# Design review: an antibody Fv against MazF

A lone tryptophan, set in a loop near a strand tyrosine, marked the site on the target, the mRNA interferase MazF from Actinomycetes. Acidic, basic and small polar residues surrounded this aromatic pair.

Target sequence: MTRSGGPPPQVLRGRIVAAVIDEELGEKYYLVVSNNRRNRRLDDFLAVRLTTSRKPDLDTIVTIDDPQSSWTGAVLCDDIVAIFKSEVTREEGALSPSTMSRVDQALRSALSL

Starting Fv: VH: QVQLVQSGAEVKKPGSSVKVSCKASGYLSDDRAISWVRQAPGQGLEWIGGIPTGNGKANYNAKFQGRVTITVDKSTTTAYMELSSLRSEDTAVYFCARADLLKGPGSLDVWGQGTTVTVSS VL: DIQMTQSPSSLSASVGDRVTITCKASQSVYTKLAWYQQKPGKAPKFLIYAADNLASGVPDRFSGSGSGTDFTLTISSLQPEDFATYFCQQNYGSPLTFGQGTKLEIK

The predicted pose of the binder on its target:
């Protein structure tokens, strides 16, 4: 999808944004996980953080291990946060559909759904 | 925006050591690293090693293993590279650069200004 | 070590030209390839990561392509400020390694 210059960032599920939500954490990468109807209508969206930190082997943590991916690390699907569109500093790429399927499973596990 | 500011030029004798500092403006998140890259006069770029700013084991190019120590002081947001047993072929500009680890350890998105190290008798 | 070989070593081109620089890895690095621009007396500037992703603030006349062992940097309409040396760098294996550089001279 083409990114528009000047208007607010387009926030779509499966896309990665850089954002600063806590000055002590600094700029981090977040995967958008809220549905696109909500993403269009509200000033915030729901996201989970990407990290390079080693984490326990939990079914709520998705390792990005596809060598064709432009992303590495892990997705913390048990740490869902709300992010305002105004906190986004950059729009980035996306995770693959197969990685997103693993994220979907991890989110269901995190929420017992 | 993070900026990296390095210590000043050094003139050293063979056999001595040099320690170059690299101070980051602002907070370095734990998904970043500081890498060191050198460039001899008229030459290309050579990776020396790097250290994650969050969890601090350095990695080194085997070419420099045993002569280089890379550290980070999180309280001052300053990385250091110390190269010992200097030879004339170590004459180069030494750069620090921030790596964006989620894009890979070689995604060097912010660079210091460089520190010229001259090794001569 | 993974060797990175750039072609050509140098080239001259005119403003407005389309310029292509290639980079070949001695083994597959998948898409883990970055490009840098370096002007004389300056630090390298990050241009492209993961073969084809433009870094923040880089003009869209720059583009990258390739995967595996063969990679290309393209400048679609050369500008006077694009005079520089360009380096590829593999981001897959340790140690990180750079191509030898391609010097682009503007006629």
């Amino acid at each position: 999808m083409t990114r528009s210059g000047g208007p607010p960032p387009q926030v779509l599920r499966g896309r990665i944004v850089a954002a600063v939500i806590d000055e002590e954490l600094g700029e981090k990468y977040y995967l958008v996980v809220s549905n696109n109807r909500r993403n269009r209508r509200l000033d915030d969206f729901l996201a989970v953080r990407l990290t390079t930190s080693r984490k326990p082997d939990l079914d709520t943590i998705v390792t990005i291990d596809d060598p064709q991916s432009s992303w590495t690390g892990a997705v913390l699907c048990d740490d869902i946060v709300a992010i305002f569109k105004s906190e986004v500093t950059r729009e980035e790429g996306a995770l693959s559909p197969s990685t997103m399927s693993r994220v979907d499973q991890a989110l269901r596990s995190a929420l017992s759904l | 925006q993070v900026q990296l500011v390095q210590s000043g030029a050094e003139v050293k004798k063979p056999g001595s050591s040099v320690k170059v500092s690299c101070k980051a403006s602002g907070y370095l998140s734990d998904d970043r690293a500081i890498s060191w890259v050198r460039q001899a006069p008229g030459q290309g770029l050579e990776w020396i090693g790097g250290i994650p700013t969050g969890n601090g084991k350095a990695n080194y190019n085997a070419k420099f293993q045993g002569r280089v120590t890379i550290t980070v002081d999180k309280s001052t947001t300053t990385a250091y590279m110390e190269l010992s047993s200097l030879r004339s072929e170590d004459t180069a500009v030494y750069f620090c650069a921030r790596a964006d680890l989620l894009k890979g350890p070689g995604s060097l998105d912010v660079w210091g200004q460089g520190t010229t190290v001259t090794v001569s008798s | 070590d993974i060797q990175m070989t750039q072609s050509p070593s140098s080239l001259s081109a005119s403003v407005g030209d389309r310029v292509t620089i290639t980079c070949k890895a001695s083994q597959s690095v998948y898409t883990k390839l970055a490009w840098y621009q370096q002007k004389p007396g300056k630090a390298p500037k990050f241009l492209i990561y993961a073969a084809d992703n433009l870094a923040s603030g880089v003009p869209d006349r720059f583009s990258g392509s390739g995967s595996g062992t063969d990679f290309t940097l393209t400048i679609s309409s050369l500008q006077p400020e694009d005079f520089a040396t360009y380096f590829c760098q593999q981001n897959y294996g340790s140690p990180l390694t750079f191509g030898q550089g391609t010097k682009l001279e503007i006629k």

All structures and outcomes here were computed, not measured. Binder residues carry HC for the heavy chain or LC for the light chain, and residues without either belong to the target. Numbering runs sequentially along each chain rather than by an antibody scheme.

## Round 1: HC D31G

HC D31G removed a CDR-H1 side chain that formed a salt bridge with target K28, lay against T51 and hydrogen-bonded to T52 and its backbone. The predicted effect was strongly unfavorable for binding compared with the starting design. The variant could not be placed reliably on the target. Since the mutation came alone, the aspartate was probably an anchor, although glycine may also have loosened the loop.

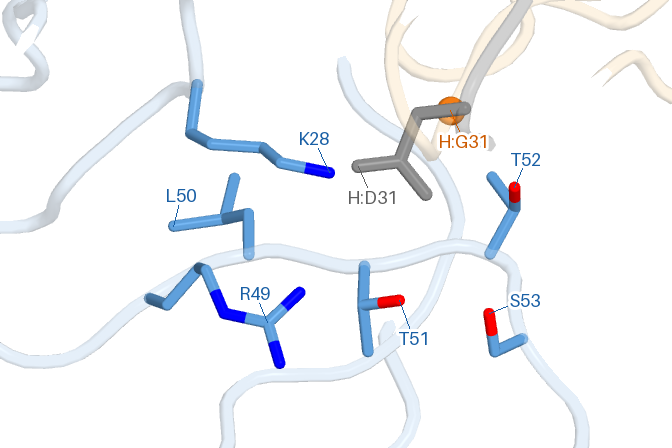
HC D31G, with the old side chain in gray, the new residue in orange and target residues, including K28, T51 and T52, in blue. Dashes in these pictures mark polar contacts in a single prediction; the description keeps to bonds found in a majority of the models.

## Round 2: HC R32D, LC K32R

HC R32D reversed a CDR-H1 charge paired with target E27, while LC K32R replaced a CDR-L1 lysine that hydrogen-bonded to the S69 backbone. Together they rendered the binder far less potent in prediction than the start. No dependable pose emerged. An aspartate facing E27 would plausibly be repelled, but neither mutation was tried separately.

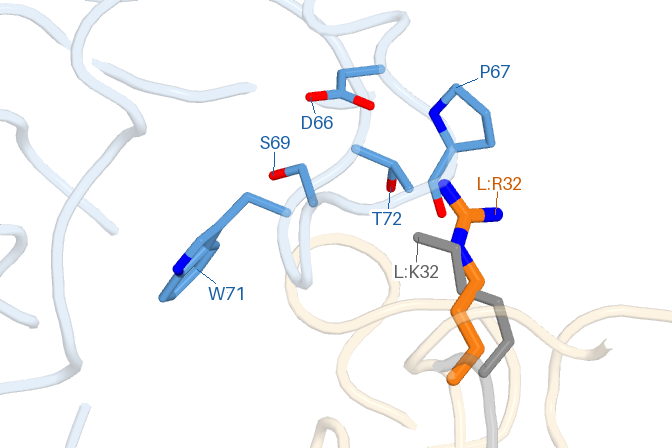
LC K32R with target P67, S69 and W71.

## Round 3: HC D30Q, HC R32Y

In CDR-H1, HC D30Q neutralized a residue that only grazed target K28 and T52, and HC R32Y replaced the partner of E27. The pair was expected to lower affinity sharply. With the binding geometry unresolved, lost charge complementarity was only a possible cause.

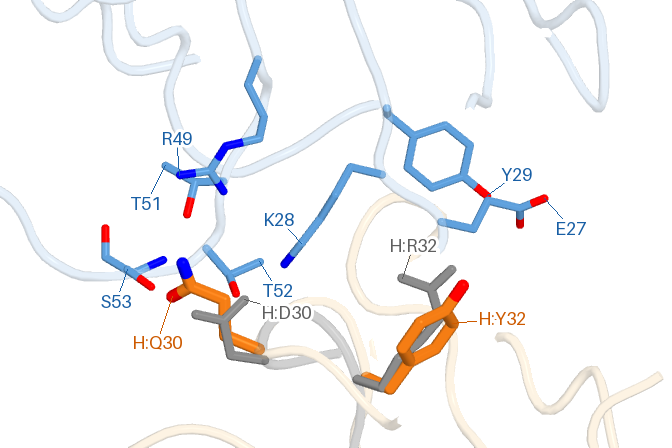
HC D30Q and HC R32Y laid onto the earlier pose, with target E27, K28 and T52.

## Round 4: HC R32E, HC S107Y, LC Y30N

HC R32E put an acid in place of the arginine paired with target E27. HC S107Y enlarged a CDR-H3 residue with no lasting contact, and LC Y30N removed a CDR-L1 ring resting on P67. If tested, this variant should fall far behind the starting design, which remained the best so far. Its pose was uncertain. Repulsion from E27 and loss of the ring against proline could each have contributed.

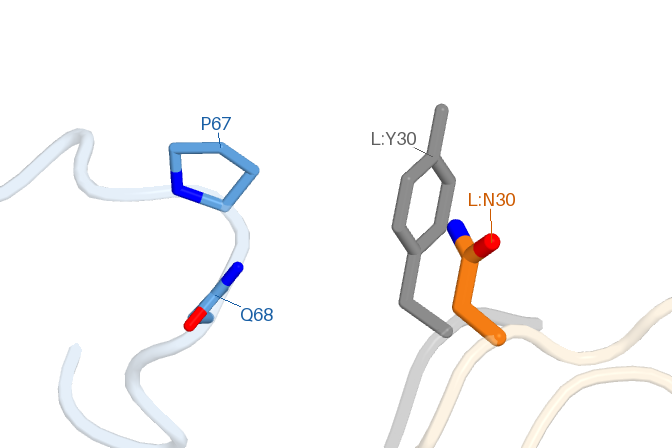
LC Y30N with target P67 and Q68.

## Round 5: HC D31Y, HC K103D

HC D31Y replaced the aspartate that held target K28 and T52. HC K103D reversed the charge of a CDR-H3 lysine that lay along Y29 and W71, hydrogen-bonded to Y29 and paired with E92. The computed effect on binding was heavily unfavorable. No convincing complex formed in the model, perhaps because the mutations removed complementary charges from separate parts of the site.

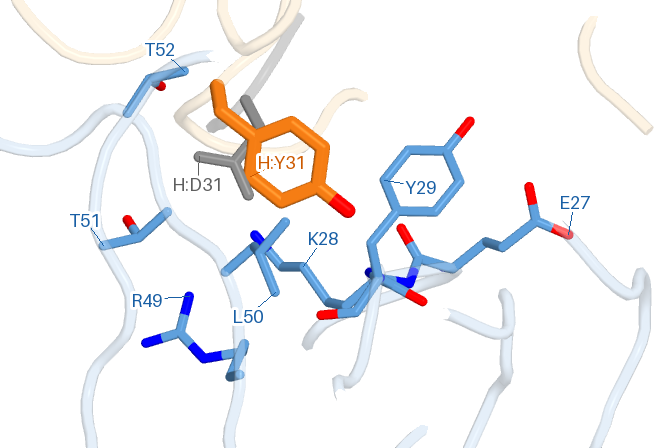
HC D31Y laid onto the earlier pose, with target K28, T51 and T52.

## Round 6: HC L102I

HC L102I moved the branch point of a CDR-H3 side chain nestled among target Y29, L50, T51, T52 and W71, with its backbone bonded to T72. The mutation made the binder more potent in prediction and was carried forward.

Isoleucine kept the backbone pairing with T72 and the packing, except against T52, but gave up the other bond to T72. Nearby, HC G104 gained a backbone hydrogen bond with S70 and HC P105 settled against T72, while hydrogen bonds from HC K103 to Y29 and LC Y49 to E92 disappeared. Branching closer to the backbone may have seated the loop more favorably.

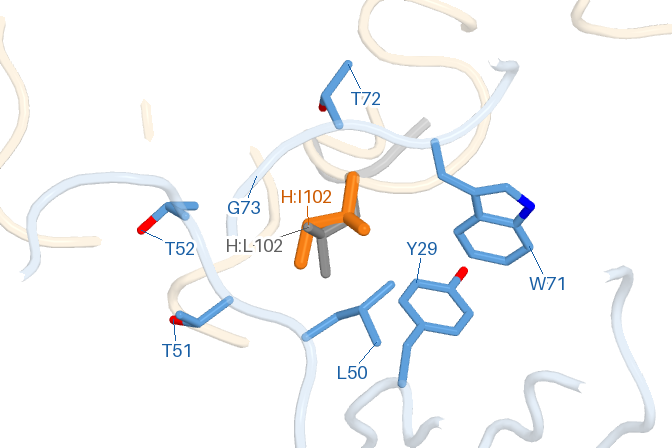
HC L102I with target Y29, L50, T51, W71 and T72.

## Round 7: HC D31E, LC Y30R

HC D31E lengthened the acid paired with target K28, and LC Y30R exchanged the ring on P67 for a flexible cation. Affinity was expected to drop far below that of the best design so far. The variant found no reliable pose. Keeping the charge at HC 31 may not have sufficed without aspartate's shorter reach, though the LC mutation could equally have been responsible.

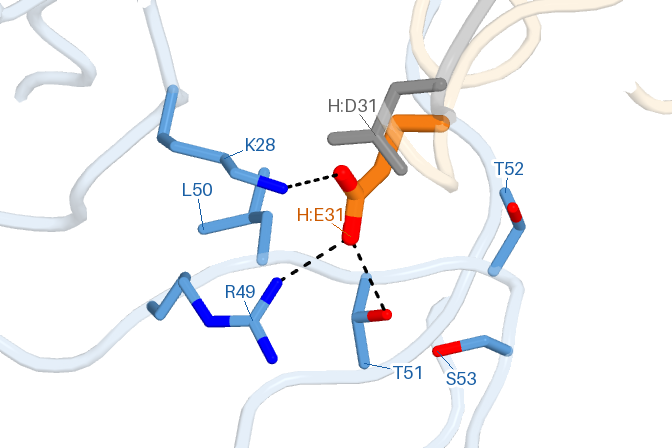
HC D31E with target K28, T51 and T52.

## Round 8: HC I102M, LC Y30F

HC I102M put an unbranched chain where isoleucine met target Y29, L50, T51 and W71, and LC Y30F removed the hydroxyl from the ring on P67. In a test, this pair should come out behind the best design so far.

Methionine made leucine-like contacts, and phenylalanine touched P67 and Q68. LC K32 reached P67 and LC Y49 regained E92, but HC K103 lost its packing with Y29, HC G104 its bond to S70 and HC P105 its contact with T72. This undid much of round 6, suggesting that loop seating mattered more than added peripheral contacts.

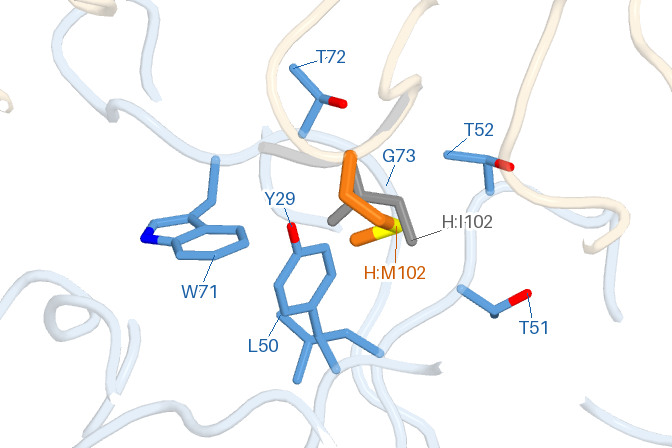
HC I102M with target Y29, L50, T52 and W71.

## Round 9: HC Y27R, HC D100E, HC G104L

HC Y27R replaced a CDR-H1 ring lying on target E24 and L25. In CDR-H3, HC D100E lengthened an acid hydrogen-bonded to Y29, and HC G104L added bulk where the backbone paired with S70. The modelled effect was very unfavorable for binding. No trustworthy pose was available to separate the causes, though leucine might have crowded the loop near S70.

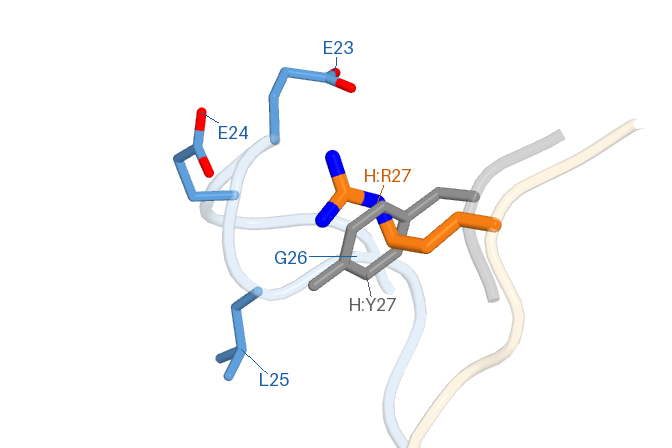
HC Y27R with target E23, E24 and L25.

## Round 10: HC I102K

HC I102K introduced a charge at the position enclosed by target Y29, L50, T51 and W71. This alone left the binder with far lower predicted potency. It could not be positioned with confidence, most likely because burying lysine in a largely nonpolar pocket strips away water without supplying a countercharge.

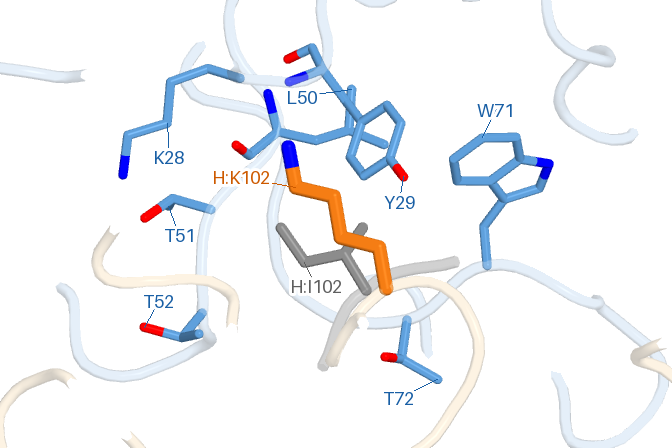
HC I102K laid onto the earlier pose, with target Y29, L50 and W71.

## Round 11: HC S29D, HC R32Y, HC G104V

HC S29D made an acid of a CDR-H1 serine hydrogen-bonded to target K28. HC R32Y removed the arginine paired with E27 and close to R90, and HC G104V replaced the glycine bonded to S70. The combination was expected to reduce affinity greatly.

The aspartate formed a salt bridge with K28, and the HC I102 backbone gained a bond to T72. However, the tyrosine found no stable partner and the valine merely brushed S70. Those losses probably outweighed the gains.

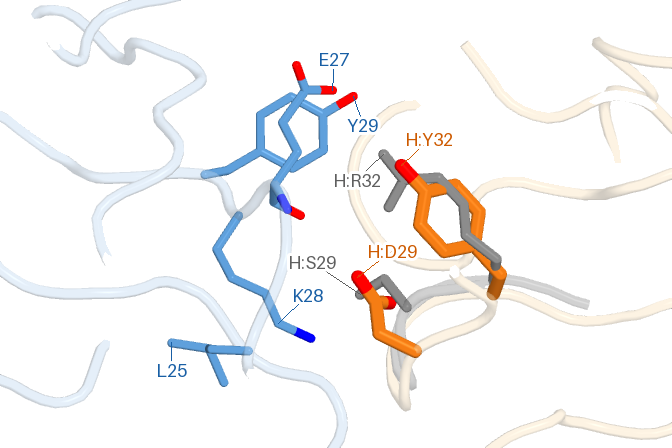
HC S29D and HC R32Y with target E27, K28 and Y29.

## Round 12: HC K103N, HC G104L, LC T31Y

HC K103N removed the lysine that spanned target Y29 and W71 to pair with E92. HC G104L replaced the glycine at S70, and LC T31Y enlarged a CDR-L1 residue skimming P67 and Q68. If tested, the variant should trail the best design so far by a wide margin. Its placement was unresolved. Asparagine lacked lysine's reach and charge, one possible cause alongside the added bulk.

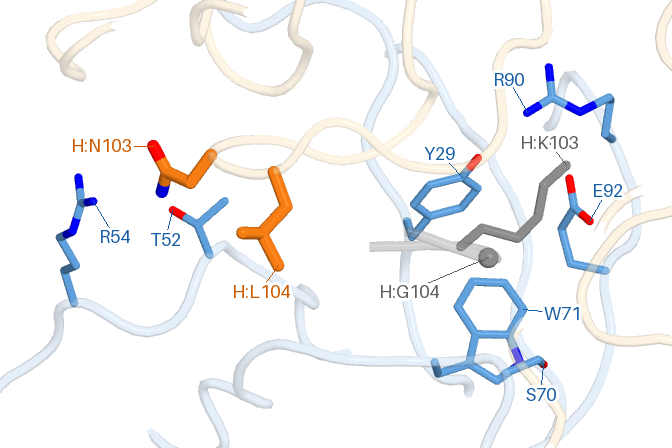
HC K103N and HC G104L laid onto the earlier pose, with target Y29, S70, W71 and E92.

## Round 13: HC S29D, HC P105A

HC S29D again replaced the serine bonded to target K28, this time with HC P105A, which removed a CDR-H3 proline resting on T72. The predicted effect was favorable for binding, and both mutations joined HC L102I.

The aspartate formed a salt bridge with K28, while alanine only grazed S70 and T72. Better charge pairing was a plausible reason, provided the other mutations had masked it in round 11. Releasing the proline's backbone constraint could also have helped.

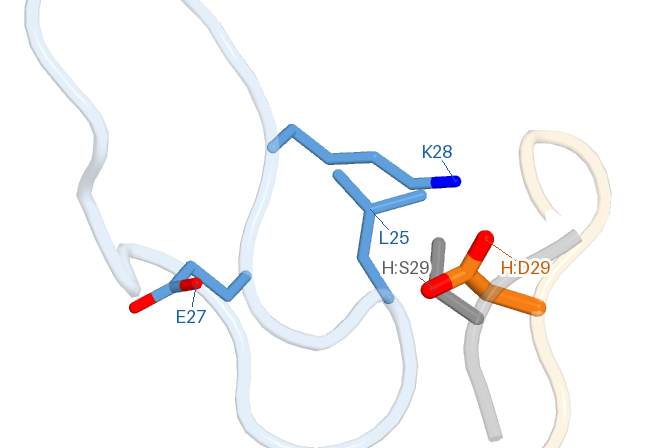
HC S29D with target L25, E27 and K28.

## Round 14: HC K103Y

HC K103Y substituted a ring for the lysine that lay across target Y29 and W71 and paired with E92, close to the like charge of R90. It rendered the binder much less potent in the model, with no credible pose. Lysine's slender chain and positive tip apparently suited this spot better than an aromatic ring, despite the nearby arginine.

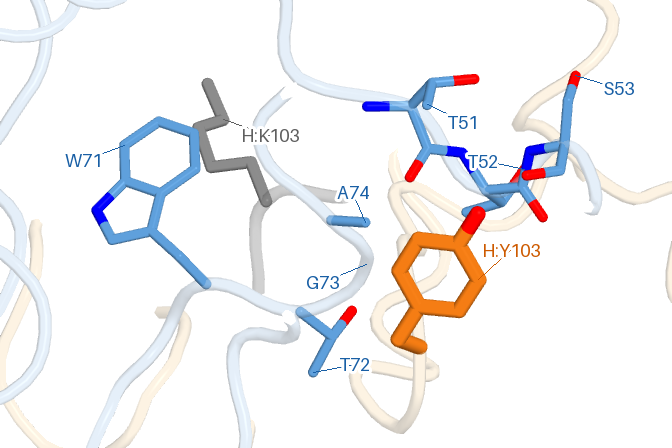
HC K103Y laid onto the earlier pose, with target T52, W71 and T72.

## Round 15: HC R32N, HC D100R, HC G104A

HC R32N shortened an arginine that by now only brushed target E27 and Y29. HC D100R reversed the acid bonded to Y29, and HC G104A added a methyl where the backbone met S70. These mutations were expected to weaken affinity severely.

Neither the asparagine nor the new arginine held a contact, and HC D31 lost its hydrogen bonds to T52. Alanine preserved the S70 bond, and some packing appeared elsewhere against T52, T72 and P67. The damage therefore seemed to lie in the polar network around Y29 and T52.

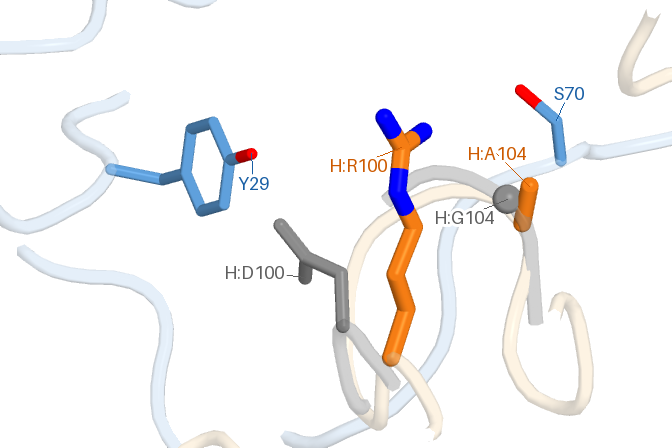
HC G104A and HC D100R with target Y29 and S70.

## Round 16: HC Y27Q, HC G54R, LC N91H

HC Y27Q removed the ring on target E24 and L25. HC G54R in CDR-H2 and LC N91H in CDR-L3 changed residues with no persistent target contact. If tested, this variant should come out ahead of the best design so far, and all three mutations were kept.

HC R54 hydrogen-bonded to T51 and T52 and lay against S53, despite approaching the positive K28 and R49. HC R32 gained a hydrogen bond to Y29. The glutamine only skimmed E23 and E24, and the histidine stayed out of contact. The new CDR-H2 foothold was the likeliest explanation, although no variant isolated it.

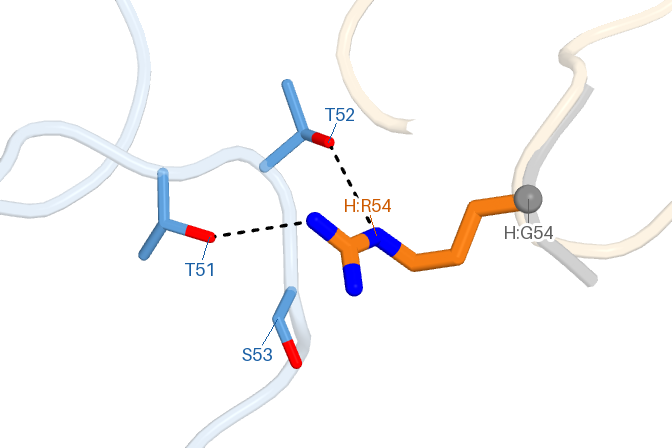
HC G54R with target T51, T52 and S53.

## The resulting design

The overall best came from round 16 and was predicted to bind far better than the start. It carried HC Y27Q, HC S29D, HC G54R, HC L102I, HC P105A and LC N91H, and its interface was modelled with confidence.

Final Fv: VH: QVQLVQSGAEVKKPGSSVKVSCKASGQLDDDRAISWVRQAPGQGLEWIGGIPTRNGKANYNAKFQGRVTITVDKSTTTAYMELSSLRSEDTAVYFCARADLIKGAGSLDVWGQGTTVTVSS VL: DIQMTQSPSSLSASVGDRVTITCKASQSVYTKLAWYQQKPGKAPKFLIYAADNLASGVPDRFSGSGSGTDFTLTISSLQPEDFATYFCQQHYGSPLTFGQGTKLEIK

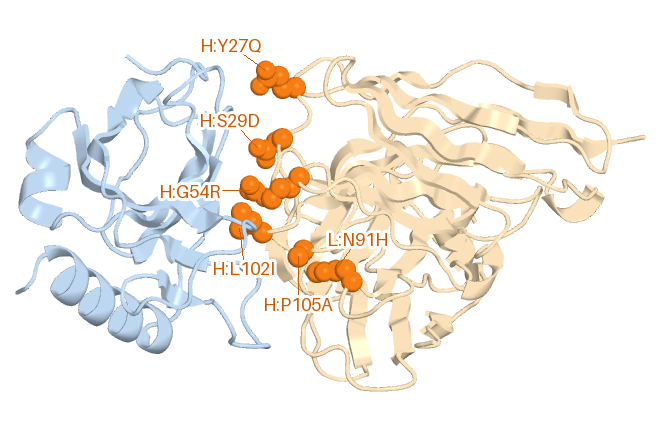
The whole final complex, with the target in pale blue, the binder in pale orange and side chains that differ from the start as orange spheres.

## What MazF wanted from a binder

The predictions favored a CDR-H3 seated against target Y29 and W71, its backbone paired with S70 and T72. Single mutations gave the clearest evidence: isoleucine at HC 102 for the nonpolar pocket, lysine at HC 103 to cross the aromatics and reach E92, and, in CDR-H1, aspartate at HC 31 for K28 and T52.

Combined mutations gave less direct support to aspartate at HC 29 beside K28 and arginine at HC 54 along T51 to S53. They also favored retaining HC R32 and HC D100 near Y29 and glycine at HC 104, with LC Y30 and LC K32 lining the P67 to S69 loop.

The predictions argued against a charge at HC 102, an aromatic ring at HC 103 and removal of the HC 31 side chain. Every variant that replaced HC R32 or HC D100, or enlarged HC G104, also fared far worse in the computation, although each carried other mutations as well.